# Designing a minibinder against a DUF1330 domain-containing protein

The target is a DUF1330 domain-containing protein from a Gammaproteobacteria bacterium.

Target sequence: MSLIMVAIISIEDEDKYLEYQNKVLPMFEELGIEVLAVDDSPKPIEGEARNQRIVVLRFADEEGFYGWYESEAYKAIKPIRLKASHGEVHLLQELNLRF

Starting binder sequence: HLTPQEHAQHDALLAEAKQLLPSIRRIGDKESAAELQETIEDFEDAYFHSGSPTKAGYHFLLLLMTVILFKRKRARELAAQ

This is the structural model for those sequences.
Amino acid sequence: MSLIMVAIISIEDEDKYLEYQNKVLPMFEELGIEVLAVDDSPKPIEGEARNQRIVVLRFADEEGFYGWYESEAYKAIKPIRLKASHGEVHLLQELNLRF
Amino acid sequence: HLTPQEHAQHDALLAEAKQLLPSIRRIGDKESAAELQETIEDFEDAYFHSGSPTKAGYHFLLLLMTVILFKRKRARELAAQ
């Protein structure tokens, strides 16, 4: 069952976040993790505007997500993101329903 | 193969990145300007010379996310002046 990760991130240090970004994007490419959306100024249809980055990723299954997120390689770079930003990361099941 | 819509998106992003580069240089951020220039060059190589839609897509994402960060950085630095 494919999974959707939604990250809602307030970026505080763009240089430090770029350092993290340059290290994590090759991991996504190597592992086949799909980047479905990235937007720093999502248009508020309802509610207040966010000054936060929203990132949406797709993983093939839970093994794909936890294999990346809990890997020693990712654990080594995660602190760079945490020093550069704060926010939330949510993991959802993707519905592949056909009507 | 890239669709016409994907080509339009790649062309638009490249144009935006090239326009952004001199404004990053003007605020005196030489390291960011060098990084952006390198990312543009890698994107151009992948998009125009590789013949690989996969490489073009990866470098589109890399350039897109880099452009977004540098626009945020420029806005933050201009607001601080």

All structures and effects on binding here are computed predictions, not measurements.

## Variant 1: Y58M

What happens when methionine replaces Y58 in the binder's third helix?

Prediction: The modelled interaction stays about the same. Both side chains rest against target E29, which suggests that this contact does not need an aromatic ring. The starting sequence remains the working design.

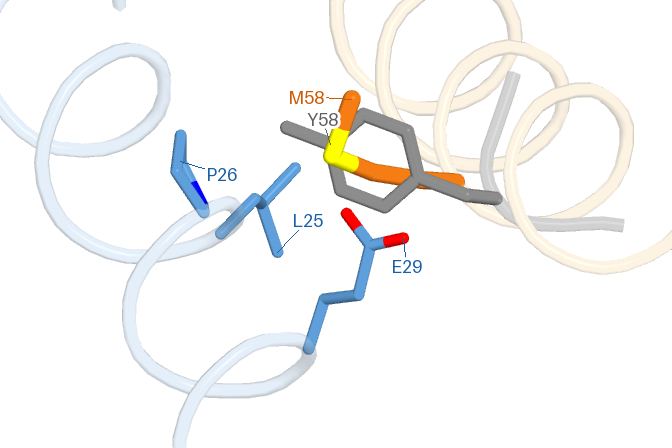
Y58M near target L25, P26 and E29, with the old side chain gray, the new one orange and the target's residues blue. In every panel, a dashed line is a polar contact in that particular model; the text counts only contacts that most of the models share.

## Variant 2: R76E

What does reversing the charge of binder R76, late in helix 3, do?

Prediction: The modelled interaction gets weaker. R76 lies against target E14 and forms a salt bridge with it, whereas the variant cannot be placed reliably. Glutamate probably repels E14, and R76 stays.

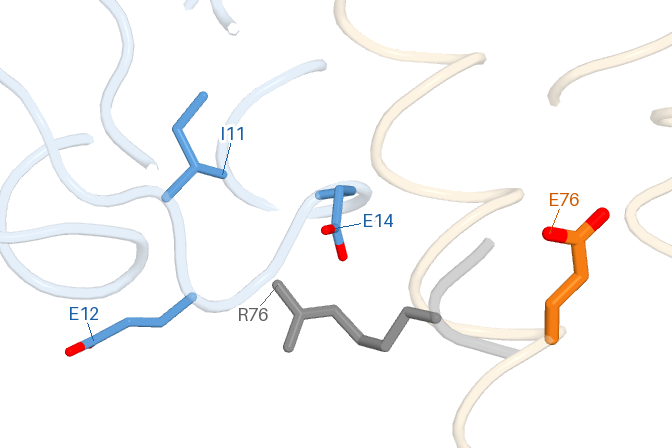
R76E laid onto the earlier design's pose, with target I11, E12 and E14.

## Variant 3: K73Y

How does tyrosine fare in place of binder K73, a turn earlier?

Prediction: It weakens the modelled interaction. K73 touches target E14 and D15, forming a salt bridge with D15. The variant's position is uncertain, but a neutral ring cannot pair charges with these acids, a likely reason for the loss. K73 is kept.

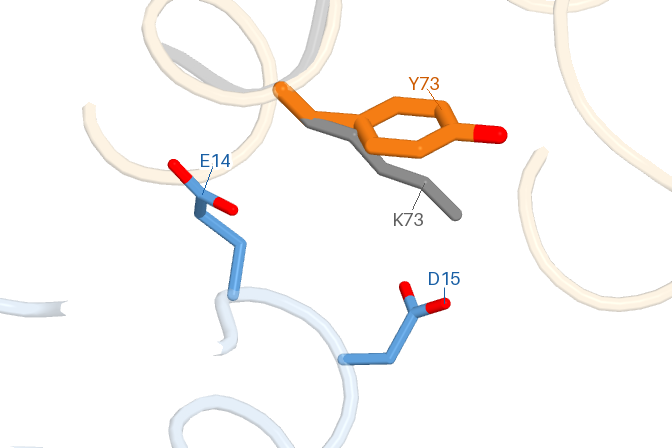
K73Y beside target E14 and D15.

## Variant 4: T54R

What if binder T54, early in helix 3, becomes arginine?

Prediction: The modelled interaction gets stronger. Threonine has no consistent partner, while the longer arginine reaches target E29 to form a salt bridge. Binder R72 also gains contact with target I11, so the bridge need not be the cause. T54R enters the working design.

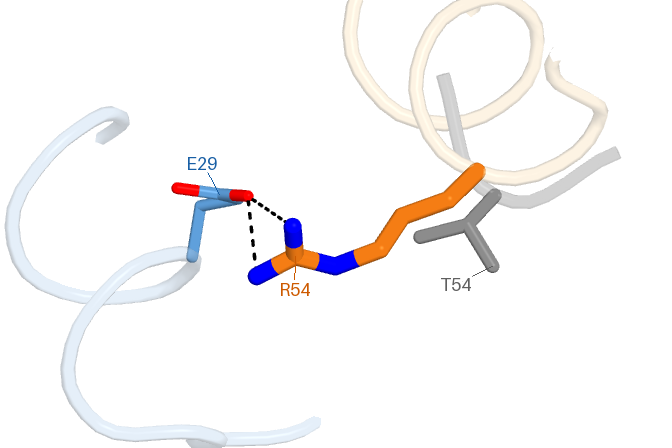
T54R with target E29.

## Variant 5: R72Y

What follows from putting tyrosine at binder position 72 in helix 3?

Prediction: The result is a weaker modelled interaction. R72 lies against target I11 and E14, forms a salt bridge with E14 and hydrogen-bonds to the N51 backbone. The variant has no dependable placement, perhaps because a rigid, neutral ring suits this polar site poorly. R72 stays.

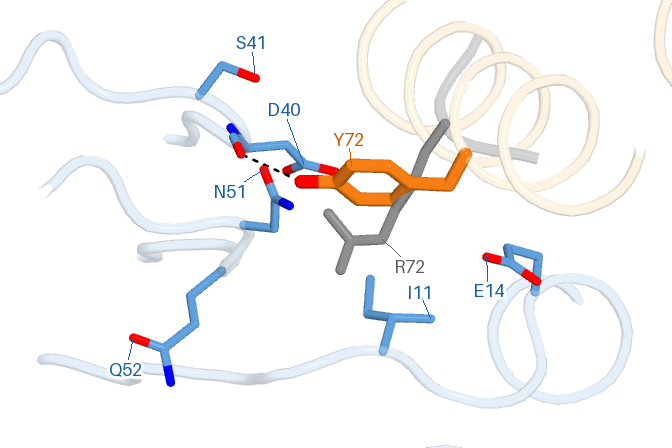
R72Y among target I11, E14, D40 and N51.

## Variant 6: R76E

How does the charge reversal at binder position 76 play out with R54 present?

Prediction: The modelled interaction gets much weaker. Here R76 hydrogen-bonds to the backbone of target I11 as well as pairing with E14. Glutamate again leaves the binding geometry unresolved, consistent with repulsion from E14, and is not adopted.

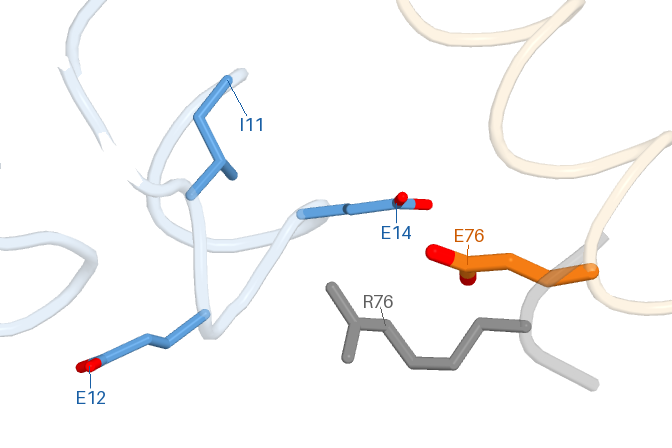
R76E near target I11, E12 and E14.

## Variant 7: E35Q

What is the effect of swapping binder E35, in helix 2, for its neutral amide?

Prediction: Little changes in the modelled interaction. E35 touches target L18 and hydrogen-bonds to N22, while glutamine only grazes them. These contacts therefore seem to contribute little. The working design keeps E35.

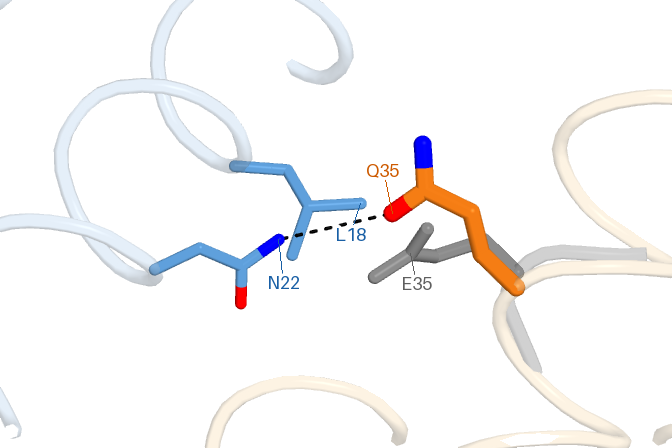
E35Q beside target L18 and N22.

## Variant 8: R72F

How does phenylalanine compare with arginine at binder position 72?

Prediction: The modelled interaction weakens. The ring sits against target E14 and D40 but cannot make arginine's salt bridge to E14 or its hydrogen bond to N51. Together with R72Y, this suggests that aromatic bulk cannot replace a flexible, positive side chain. R72 remains.

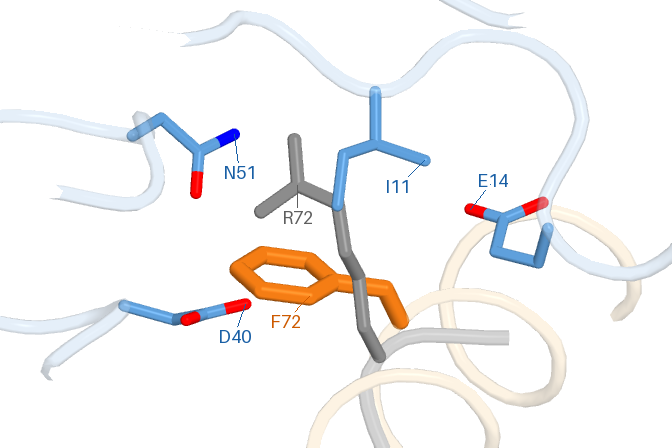
R72F with target I11, E14, D40 and N51.

## Variant 9: A8R

What if arginine replaces A8 in the binder's first helix?

Prediction: The modelled interaction is essentially unchanged. Neither residue makes a lasting contact with the target, so the added charge appears too distant to matter. A8 stays.

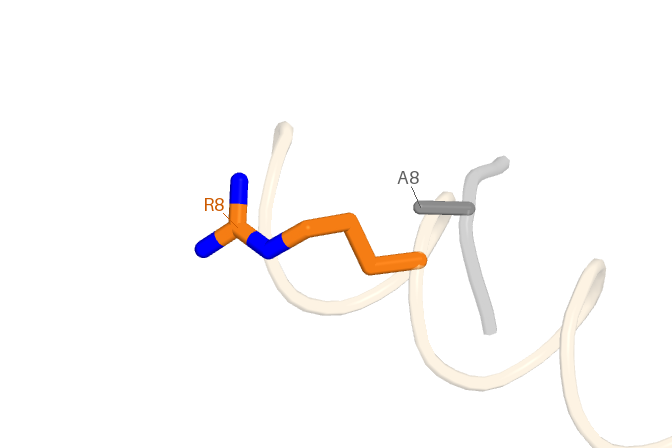
A8R, with no target residue close enough to be drawn.

## Variant 10: L69I

What happens when binder L69, in helix 3, becomes its isomer isoleucine?

Prediction: The modelled interaction holds about level. Leucine nestles against target I11, E14, Y17 and L18, whereas isoleucine meets E14 and R53. Target Q21 loses a hydrogen bond to binder T66 and gains a backbone one with binder M65. The site seems to tolerate either hydrophobic shape, and L69 is retained.

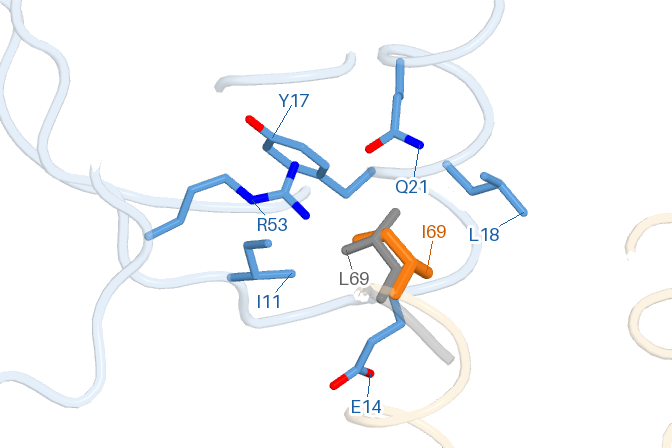
L69I among target I11, E14, Y17, L18, Q21 and R53.

## Variant 11: M65Q

What does glutamine do in place of binder M65, midway along helix 3?

Prediction: It makes the modelled interaction much weaker. Methionine fits against target Q21, L25 and V38, and no trustworthy arrangement emerges for the variant. Glutamine is similar in length, but burying its polar amide against leucine and valine is probably costly. M65 stays.

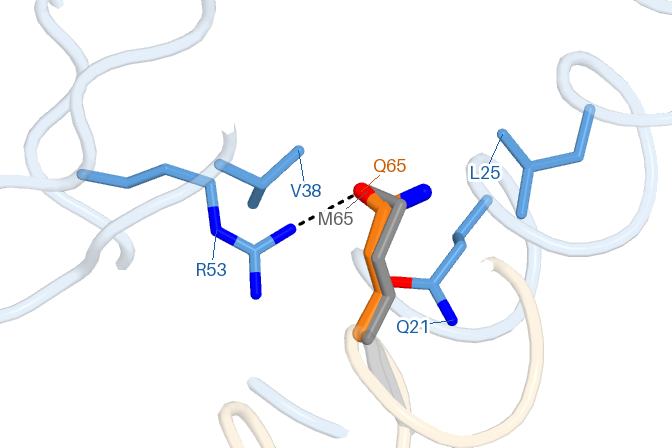
M65Q with target Q21, L25, V38 and R53.

## Variant 12: R54L

How does the design respond to leucine at binder position 54?

Prediction: The modelled interaction is about as strong as before. The salt bridge to target E29 disappears and leucine finds no regular partner, so that bridge does not by itself explain the gain from T54R. The working design keeps R54.

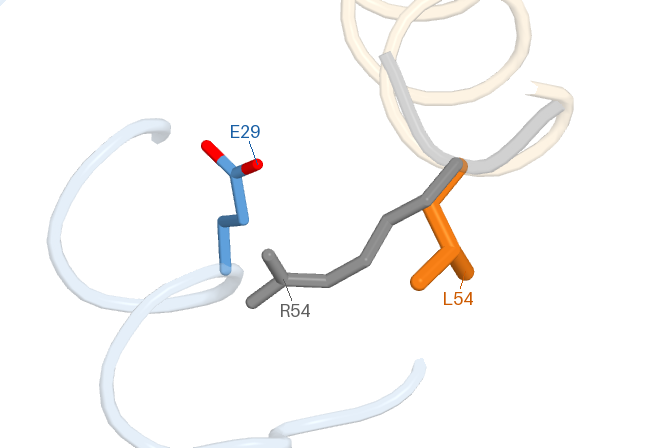
R54L near target E29.

## Variant 13: R54H

What about histidine at the same binder position?

Prediction: The modelled interaction again barely shifts. A hydrogen bond to target E29 replaces the salt bridge. Since arginine, leucine and histidine perform alike, the shared benefit may be removal of threonine, whose branching near the backbone suits helices poorly. R54 is carried forward.

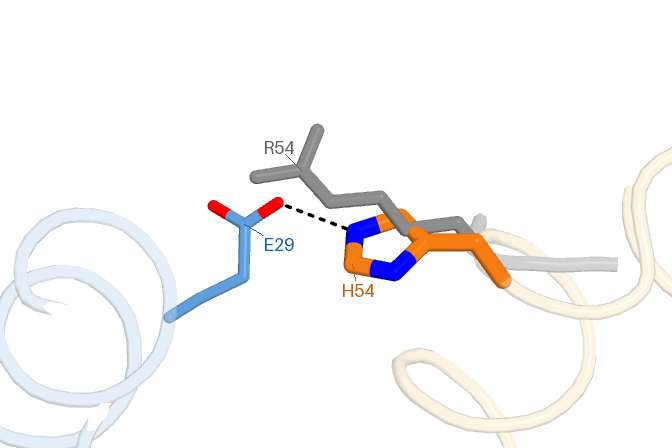
R54H beside target E29.

## Variant 14: F70D

What comes of exchanging binder F70, in helix 3, for aspartate?

Prediction: The modelled interaction becomes far weaker. F70 leans on target L18, while the variant has no well-defined position on the target. Aspartate likely both forfeits that hydrophobic contact and brings a negative charge near target D15. F70 is kept.

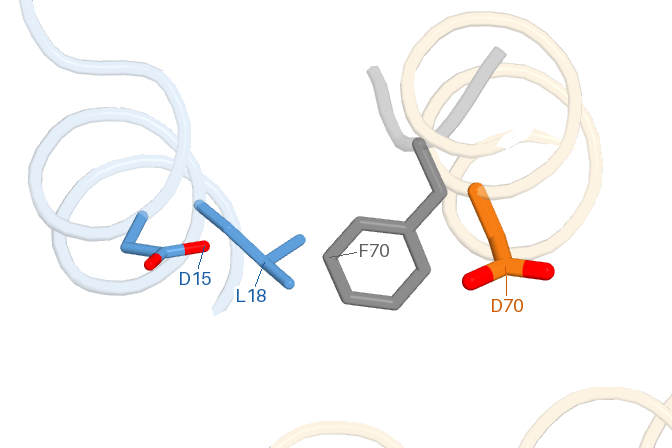
F70D with target D15 and L18.

## Variant 15: I68Q

What does glutamine do in place of binder I68 in helix 3?

Prediction: The modelled interaction gets much stronger. Both residues touch target D40, but glutamine adds a hydrogen bond to target R53, and its amide plausibly suits these charged neighbours better than a hydrocarbon does. Binder L62, M65 and K73 also gain packing against target L25, R53 and D15, respectively. I68Q joins T54R in the working design.

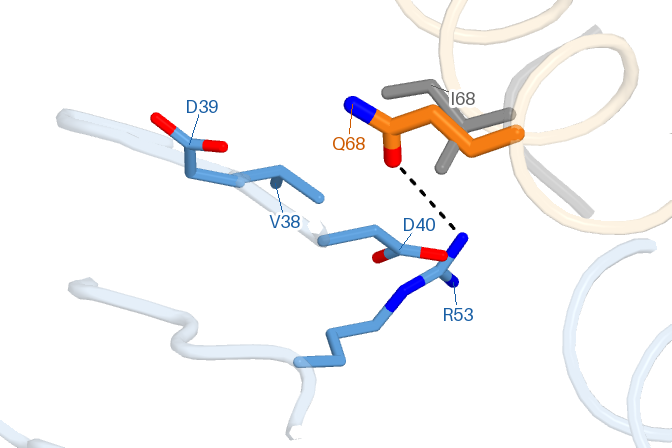
I68Q near target V38, D39, D40 and R53.

## Variant 16: L62K

What if binder L62, also in helix 3, becomes lysine?

Prediction: This substitution strengthens the modelled interaction. Lysine preserves leucine's contact with target L25, presumably through its hydrocarbon stem. Elsewhere, binder R72 loses a hydrogen bond to the backbone of target I11, and binder D29 comes near the like-charged target D15. These contacts do not explain the gain. L62K is added to the working design.

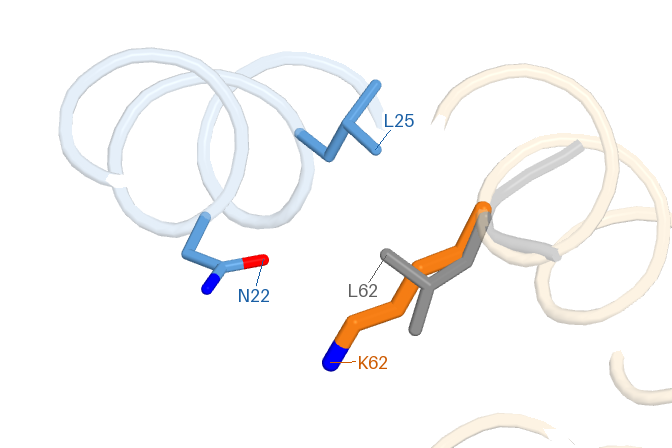
L62K beside target N22 and L25.

## Variant 17: R72K

How does lysine compare with arginine at binder position 72?

Prediction: The modelled interaction remains much the same. Lysine keeps the contacts with target I11 and E14 and the hydrogen bond to N51, though it loses the packing and salt bridge with D40. A flexible, positive side chain seems to matter more than that particular bridge. R72 stays.

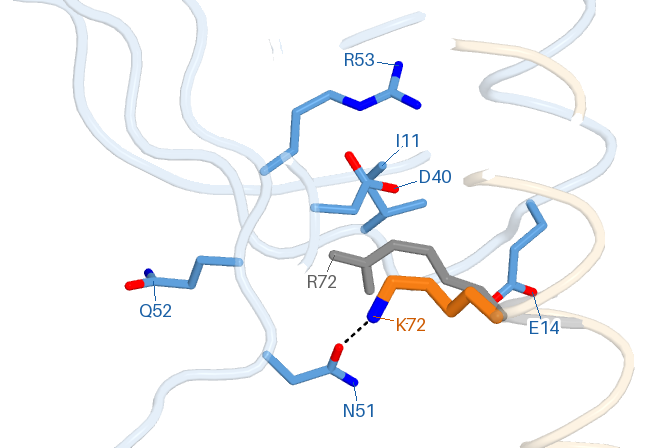
R72K among target I11, E14, D40 and N51.

## Variant 18: L69K

What happens with lysine at binder position 69?

Prediction: The modelled interaction weakens sharply. L69 is tucked against target I11, Y17, L18 and R53, and how the variant would sit is unclear. A positive charge is probably unwelcome in this largely hydrophobic site beside R53, where isoleucine is tolerated. L69 is retained.

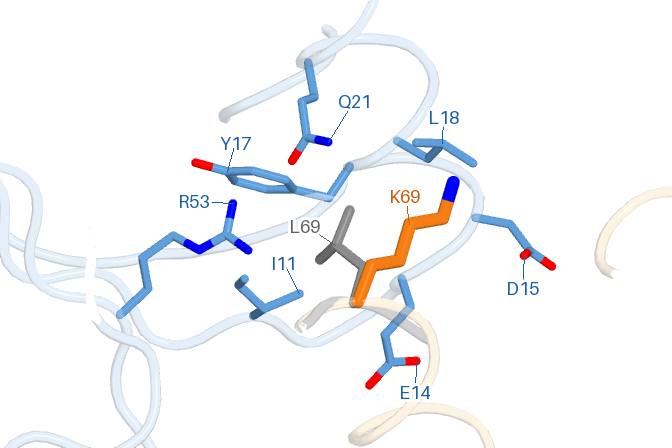
L69K laid onto the earlier design's pose, with target I11, Y17, L18 and R53.

## The design with T54R+L62K+I68Q

The best design overall carries T54R+L62K+I68Q. Its modelled interaction is much stronger than the starting binder's, and its interface is predicted with confidence.

Final binder sequence: HLTPQEHAQHDALLAEAKQLLPSIRRIGDKESAAELQETIEDFEDAYFHSGSPRKAGYHFLKLLMTVQLFKRKRARELAAQ

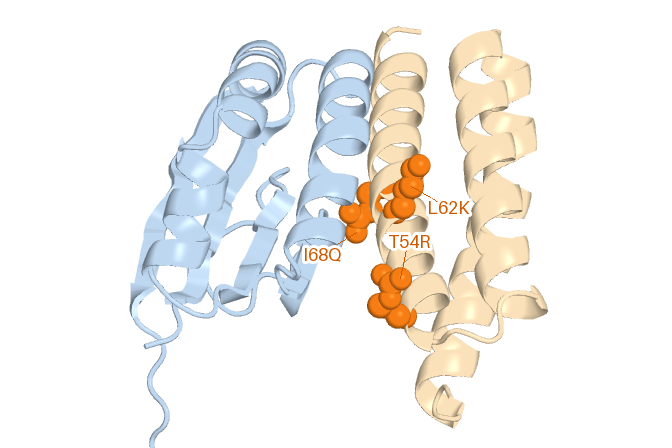
The whole final complex, with the target pale blue, the binder pale orange and the side chains of T54R+L62K+I68Q as orange spheres.

## What this target wants from a binder

The predictions favor an interface carried by binder helix 3, with a hydrophobic centre. Binder M65 meets target L25 and V38, binder L69 meets target I11, Y17 and L18, and binder F70 also covers L18. Isoleucine serves at 69, but the polar or charged substitutions M65Q, L69K and F70D carry large predicted penalties.

Beside this centre, the predictions favor polar partners. Glutamine at binder position 68, next to target D40 and R53, gives the largest modelled gain. Long, positive side chains at binder positions 72, 73 and 76 suit the acidic target residues E14, D15 and D40. Aromatic rings at 72 or 73 and glutamate at 76 are best avoided.

Earlier in the binder's helix, the predictions prefer lysine to leucine at 62, for unclear reasons, and arginine to threonine at 54, where leucine and histidine do about as well as arginine. The substitutions tried at binder positions 8, 35 and 58 make little predicted difference.